The target is a Scheffersomyces protein annotated as glucose 1-dehydrogenase / peroxisomal 2,4-dienoyl-CoA reductase. The site combines loops carrying polar and hydrophobic side chains with a leucine-rich helical stretch, and a 65-residue minibinder lies against it with two helices.

Target sequence: MAFNFTDKVVIVTGGLSGIGLAATIKLLDAGAKVIIGDIQDAEAAKPIVEGIIAKTGKKDVVHFQIDVTNYDQNQAMIDFAVKTFGDLHHVFANAGINKHSYAHEMSFDLWKKVLDVNLNSVFALDKLAIKYWLENDKKGSIVNTSSMLSNIANLGMAHYCASKAGVKLLTKSLAVEYGRKGIRVNAVDPAYIKTPLLDILPQDQYDALVSLHPIGRLGEPEEVASAVLFLLSDEASYVNGASLLVDGAYTAQ

Starting binder: MSKKERIEAIEERIERERQVIGGLLLELQLGDPGSEDYKEAFAEFQETLDLFIASKKELKEIKAQ

In silico complex, binder last:
């Protein structure tokens, strides 16, 4: 266990799946109290939260149903964290979407939706968390999920690339603006990350997918989550405005 | 077309297939497994992997000529 989050209150958006779920589990193992912000309703969330508790032996985890594009719901989630656990120390703004579409075929509604979820919502949550810390003379840290596609482009991904590049520079802007107030803001840039879906692929398809990666495999959600915990933690006290690639050298080639 | 031109065309196709695979993988990573969009993306993901495999085989064969 590399990091200590004893009694730290953390909001994780997109926390019921993927990287967010892995980060939630690691945070609980490190002693944190976690609010899982996720669009899934209570019925869908219940077995996942029960699974987290069973895996970690930790009960300080609560789901808050949220559409992150709703500004007022972001405020309500922060209020809920404070009411439930007494404070807010960290935010992992991780919720995101993608739908592959070539630019000339992309509906403007799809463009707006991806930007709204991936970029505007990150600003909303980061802003409201920073406001809470400033108004209460507190400090905190934020990690935003950007992407390796904030550094390189990909076909059919104009909306996603734009949104994740926006998150990268938003992160730097907030770090510069609030660093002297003891507020750190960083980003992670994951590559393609393994999902349970990959377990059902025929071997030839799996081998083809693996062949795309210099390290010889896809990253695990837990490997990205480890970087997230570092950046949130006091061990990263001089890391501010960073955008950390967690890509197994994918973009280095 | 020349052998060189054929190789370049196949390499360009492989690169496009690689990028489509990546975009669909991100869609699946972030998507709702119960949704129609997810099911369509998964089918396209597998289809594109098959195209990529075939393209890589074609490239290997032409380079061996």
């Amino acid at each position: 266990m590399a990091f200590n989050f004893t009694d730290k209150v953390v909001i994780v958006t997109g926390g019921l799946s993927g990287i967010g779920l892995a980060a939630t589990i690691k945070l609980l193992d490190a002693g944190a109290k976690v609010i899982i912000g996720d669009i899934q309703d209570a019925e869908a969330a219940k077995p996942i939260v029960e699974g987290i508790i069973a895996k970690t032996g930790k009960k300080d985890v609560v789901h808050f149903q949220i559409d992150v594009t709703n500004y007022d719901q972001n405020q309500a989630m922060i209020d809920f964290a404070v009411k439930t656990f007494g404070d807010l120390h960290h935010v992992f703004a991780n919720a995101g979407i993608n739908k592959h579409s070539y630019a000339h075929e992309m509906s403007f509604d799809l463009w707006k939706k991806v930007l709204d979820v991936n970029l505007n919502s990150v600003f909303a949550l980061d802003k409201l968390a920073i406001k809470y810390w400033l108004e209460n003379d507190k400090k905190g840290s934020i990690v935003n999920t950007s992407s390796m596609l904030s550094n390189i482009a990909n076909l059919g991904m104009a909306h996603y690339c734009a949104s994740k590049a926006g998150v990268k520079l938003l992160t730097k802007s907030l770090a510069v603006e609030y660093g002297r107030k003891g507020i750190r803001v960083n980003a992670v840039d994951p590559a393609y990350i393994k999902t349970p879906l990959l377990d059902i692929l025929p071997q030839d398809q799996y081998d083809a997918l693996v062949s795309l990666h210099p390290i010889g495999r896809l990253g695990e959600p837990e490997e990205v989550a480890s970087a997230v915990l570092f950046l949130l933690s006091d061990e990263a006290s001089y890391v501010n405005g960073a955008s950390l690639l967690v890509d197994g050298a994918y973009t280095a080639q | 077309m020349s052998k060189k031109e054929r190789i370049e065309a196949i390499e360009e196709r492989i690169e496009r297939e690689r990028q489509v695979i990546g975009g669909l993988l991100l869609e699946l990573q972030l998507g709702d497994p119960g949704s129609e969009d997810y099911k369509e993306a998964f089918a396209e993901f597998q289809e594109t992997l098959d195209l990529f495999i075939a393209s890589k085989k074609e490239l290997k064969e032409i380079k061996a000529q």

All structures here are computed, and the effect of each replacement is deduced from those predictions rather than measured. Each mutant is compared with the reference, the best design so far. Replacements are always in the binder.

Q: What does E27Y, in helix 1, do?

A: The mutant is a poorer predicted binder. Glutamate lies against target N98 and K99 and hydrogen-bonds to the H100 backbone. Tyrosine keeps only the N98 contact, and binder L26 loses target Y160. A bulky ring seems ill suited to this polar loop.

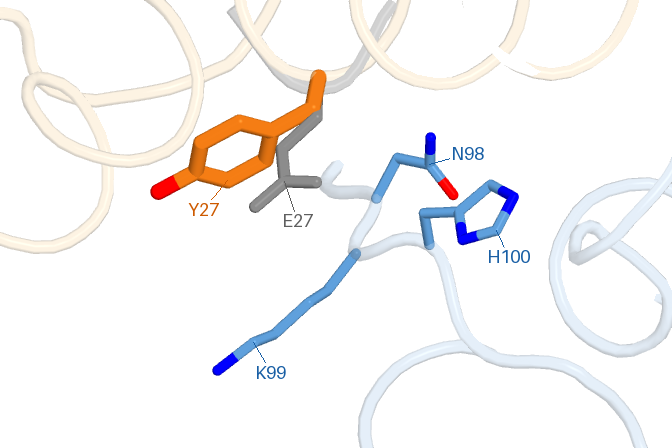
E27Y, with the old side chain in gray, the new one in orange, and target N98, K99 and H100 in blue. These views use one predicted model apiece and draw its polar contacts as dashes; a bond that most other predictions lack is treated as absent in the text.

Q: How does F45Y, in helix 2, fare?

A: It comes out behind in the prediction. Phenylalanine nestles among target L198, L201 and L209, whereas tyrosine meets only L201, which binder Q46 no longer touches. The added hydroxyl is probably hard to accommodate among leucines.

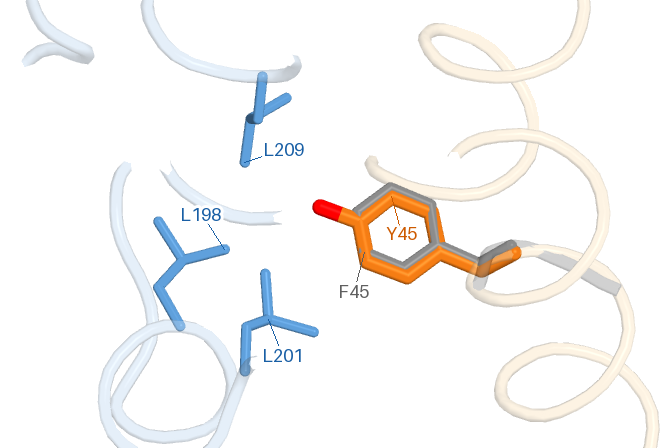
F45Y beside target L198, L201 and L209.

Q: What follows from Q29R in helix 1?

A: It is expected to reduce affinity. Glutamine touches target I193 and T195 and hydrogen-bonds to the I193 backbone; arginine retains only T195. Binder G23 and E27 also lose target N98, and binder L26 loses target Y160, suggesting that the long, positive side chain unsettles its neighbours.

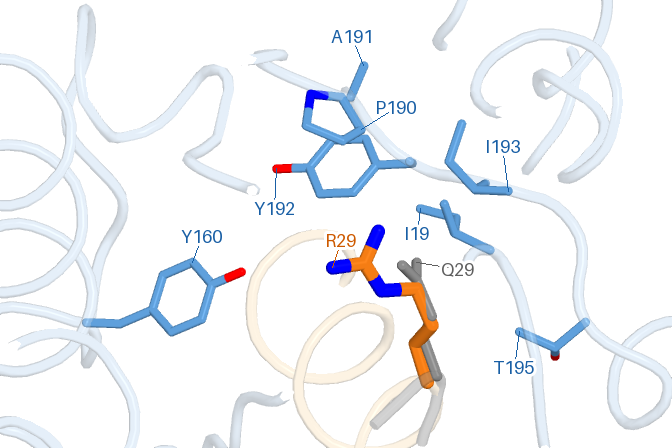
Q29R with target Y160, Y192, I193 and T195.

Q: How does F52L, in helix 2, compare?

A: It is a better predicted binder and becomes the reference. Leucine keeps the ring's contacts with target A208 and L212. Binder I21 now reaches target L212, binder L49 meets target L201, and binder K56 hydrogen-bonds to target S211. The smaller side chain may let both helices settle closer.

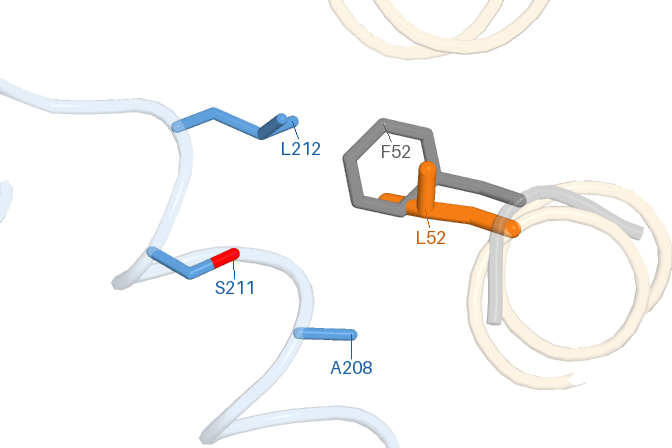
F52L near target A208, S211 and L212.

Q: What happens with L28R in helix 1?

A: By the model, this mutant is far less likely to bind. Both side chains touch target L197, and binder D37 gains contact with target K99, so the contacts alone do not explain the drop. Placing a charge against a hydrophobic surface is a plausible cost.

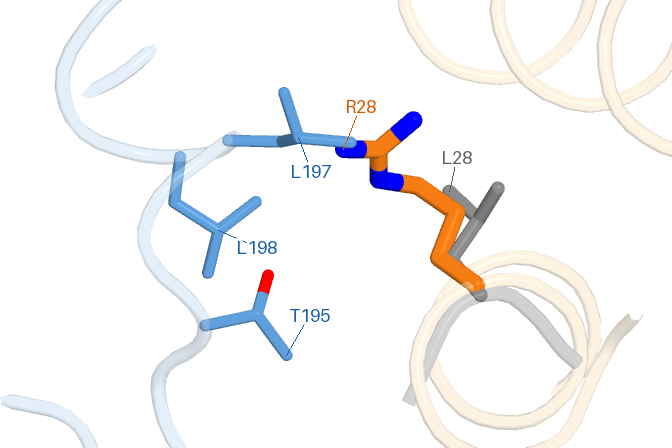
L28R alongside target T195, L197 and L198.

Q: And R16F, in helix 1?

A: The prediction is essentially unchanged, so arginine stays. Either side chain rests against target L155, which appears to accept an aromatic ring as readily as arginine's hydrocarbon stem.

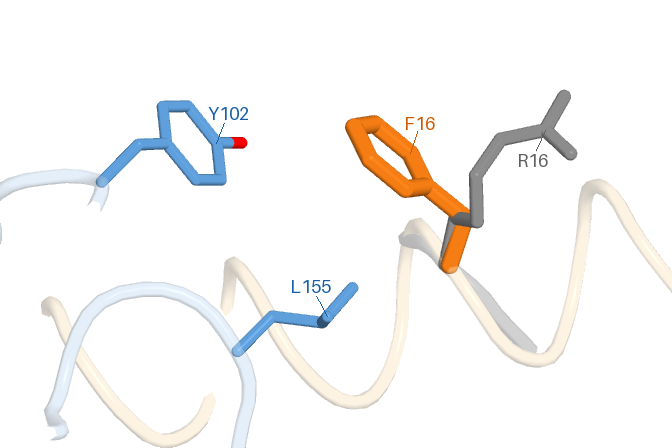
R16F with target Y102 and L155.

Q: What is the effect of L30G in helix 1?

A: Affinity is expected to fall. Leucine fits against target G96, I97 and Y160, while glycine makes no lasting contact. Other contacts shift both ways: binder E27 gains a salt bridge to target K99, for example, but binder R16 leaves target L155. Glycine probably opens a gap and may also loosen the helix.

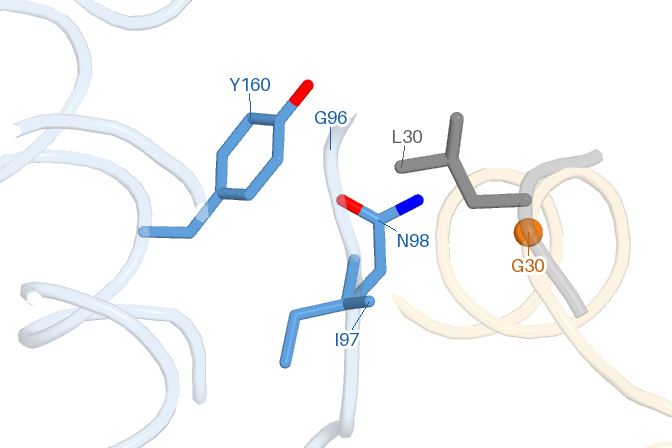
L30G beside target G96, I97, N98 and Y160.

Q: Where does R18F, in helix 1, leave the design?

A: It falls behind in the prediction. Phenylalanine preserves arginine's contact with target L212 but cannot supply its hydrogen bond to Y250. Binder I21 and L52 also part from target L212, so the ring may be displacing useful neighbours.

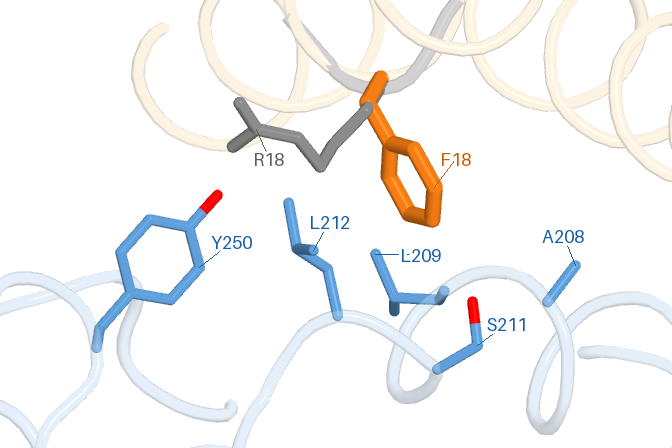
R18F near target L209, L212 and Y250.

Q: What does L25A do in helix 1?

A: It gives a poorer predicted binder. Leucine leans on target Y192, whereas alanine has no consistent partner. Binder R18 gains contact with target Y250, apparently too little to make up for the lost hydrophobic cover.

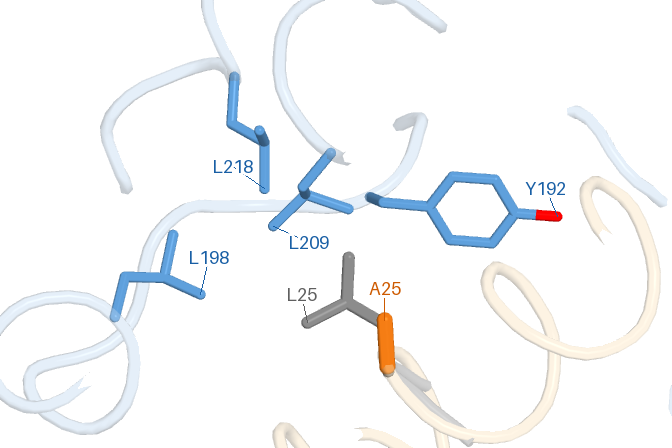
L25A with target Y192, L198, L209 and L218.

Q: How does I21Y, in helix 1, turn out?

A: It is expected to reduce affinity sharply. Isoleucine touches target L212, and tyrosine adds L209. However, binder R18 loses its hydrogen bond to target Y250, and binder L49 and L52 lose target L201 and A208, respectively. The larger ring may wedge this region apart.

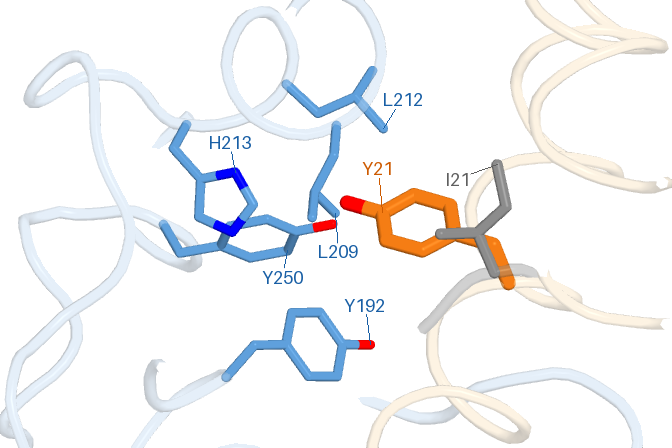
I21Y among target Y192, L209, L212 and Y250.

Q: What about F45L in helix 2?

A: It comes out level in the prediction and is not retained. Where phenylalanine meets target L198, L201 and L209, leucine only grazes L198, and binder L28 loses target L197. Binder L25 picks up target L198 and L209, which may compensate. Taken with F45Y, this suggests that staying nonpolar matters more here than having a ring.

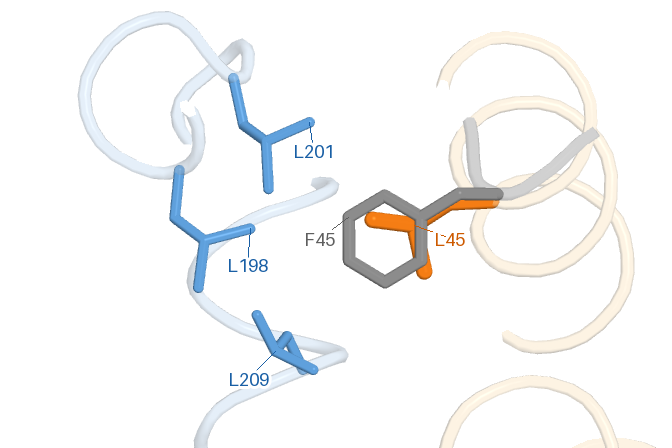
F45L alongside target L198, L201 and L209.

Q: What comes of Q19V in helix 1?

A: The mutant is a much poorer predicted binder. Valine still touches target N154 and L155, but the hydrogen bonds from this position's backbone to N154 and from glutamine's side chain to the L155 backbone disappear. Binder R16 also loses target L155. Glutamine probably anchors the helix to this loop in a way that a short, nonpolar side chain cannot.

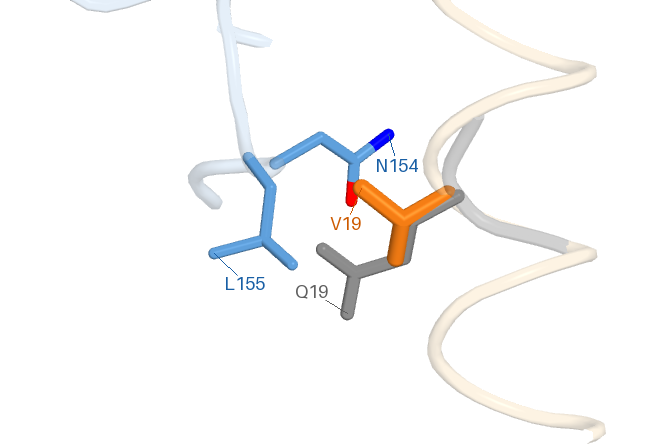
Q19V beside target N154 and L155.

Q: How does the design respond to I53E in helix 2?

A: Binding becomes less likely, by the model. Isoleucine lies along target D204, Q205 and A208, while glutamate merely brushes D204. Lost nonpolar contact and repulsion between the acidic side chains could both contribute.

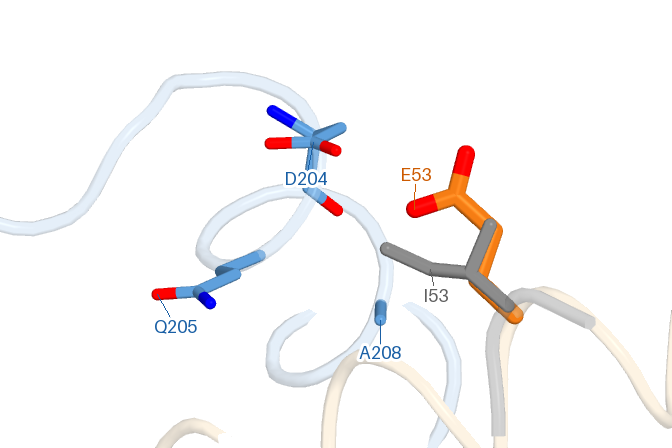
I53E with target D204, Q205 and A208.

Q: What is the result of G22Y in helix 1?

A: It trails the reference in the prediction. Glycine scarcely reaches target N154 and Y192. Tyrosine contacts target Y192, L212, H213 and Y250, hydrogen-bonding to H213 and the L212 backbone, while binder Q29 loses some contact with target I193. These mostly added contacts do not explain the outcome, though crowding might.

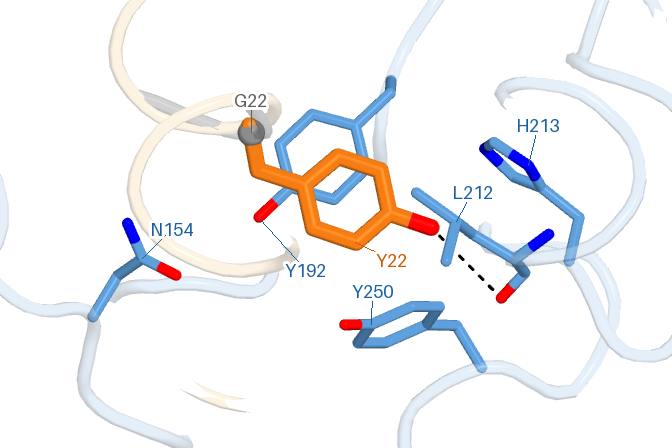
G22Y among target N154, Y192, L212, H213 and Y250.

Q: How does E27D, in helix 1, fare?

A: It is expected to enhance affinity and joins F52L in the reference. Aspartate keeps glutamate's contact with target K99 and its hydrogen bond to the H100 backbone, adding hydrogen bonds to N98 and H100. Binder L24 and L26 gain target H100 and N98, respectively, although binder Q29 sits less snugly against target I193. The shorter side chain seems to place its carboxylate better for this polar loop.

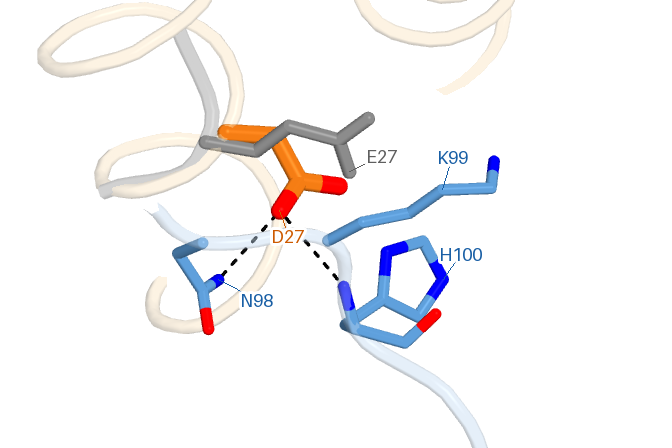
E27D near target N98, K99 and H100.

Q: What happens with G23S in helix 1?

A: Predicted binding stays about the same, and glycine is kept. Glycine only skims the target's loops, whereas serine touches target H100 and M157 and hydrogen-bonds to the L155 backbone. There appears to be room for a small side chain, without a clear benefit.

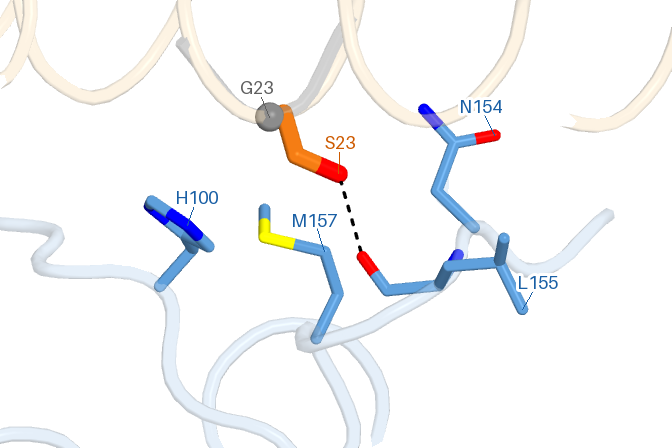
G23S with target H100, N154, L155 and M157.

Q: What does Q29E do in helix 1?

A: It roughly ties in the prediction, so the reference stands. Glutamate keeps glutamine's contact with target T195 but loses the hydrogen bond to the I193 backbone. That bond thus looks dispensable here, and the Q29R result more likely reflects arginine's size or positive charge.

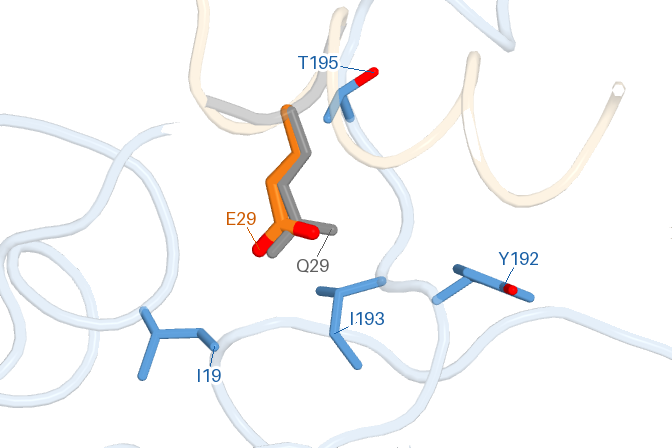
Q29E beside target I19, Y192, I193 and T195.

Q: How does L24W, in helix 1, compare?

A: By the model, it is about as likely to bind, and it is not carried forward. Both side chains rest on target H100, and binder Q29 regains closer contact with target I193. The larger ring finds no new partner, which may be why it adds little.

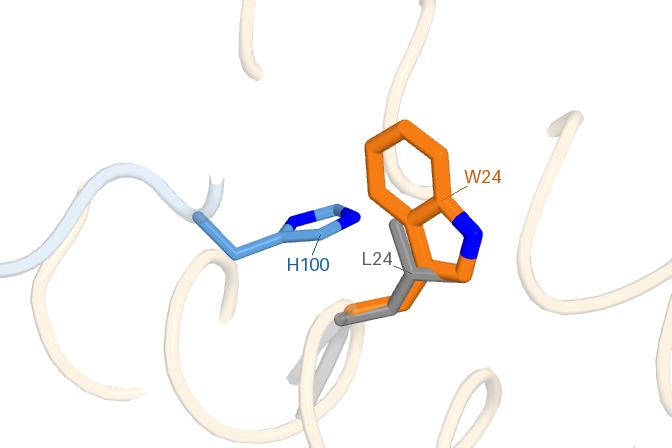
L24W next to target H100.

The best design overall carries E27D and F52L. It is a far better predicted binder than the starting design, and its interface is modelled with confidence.

Final binder: MSKKERIEAIEERIERERQVIGGLLLDLQLGDPGSEDYKEAFAEFQETLDLLIASKKELKEIKAQ

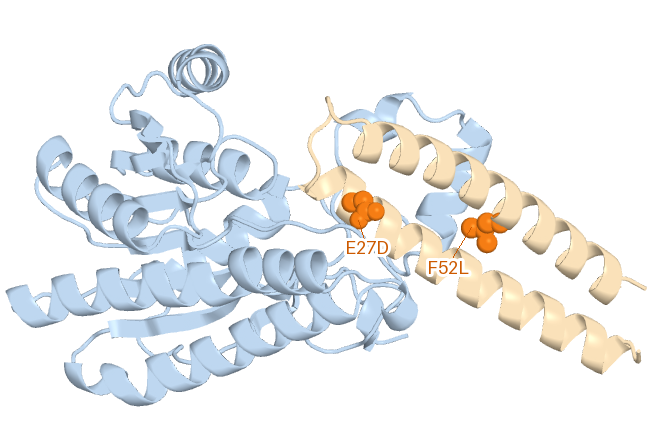
The final complex, with the target in pale blue, the binder in pale orange, and the side chains from E27D and F52L as orange spheres.

Against this target, the predictions favor well-placed hydrogen bonds at the loops and closely fitted hydrophobic side chains around them. The polar anchors are binder Q19 at target N154 and L155, binder D27 at target N98 to H100, and binder R18 at target Y250. For hydrophobic contact, they favor binder L25 on target Y192, binder L28 on target L197, and binder L30 by target I97 and Y160. Along the target's helical stretch, they favor phenylalanine or leucine at binder position 45, leucine at 52 and isoleucine at 53. Binder positions 16, 23 and 24 tolerate the replacements tried, as does 29 with glutamate.

The predictions disfavor tyrosine at binder positions 21, 22, 27 and 45, arginine at 28 and 29, and glutamate at 53. They also count against nonpolar replacements at 18 and 19 and against trimming the leucines at 25 and 30. Added bulk brings no predicted gain in these mutants, while both gains come from a somewhat smaller side chain of similar chemistry.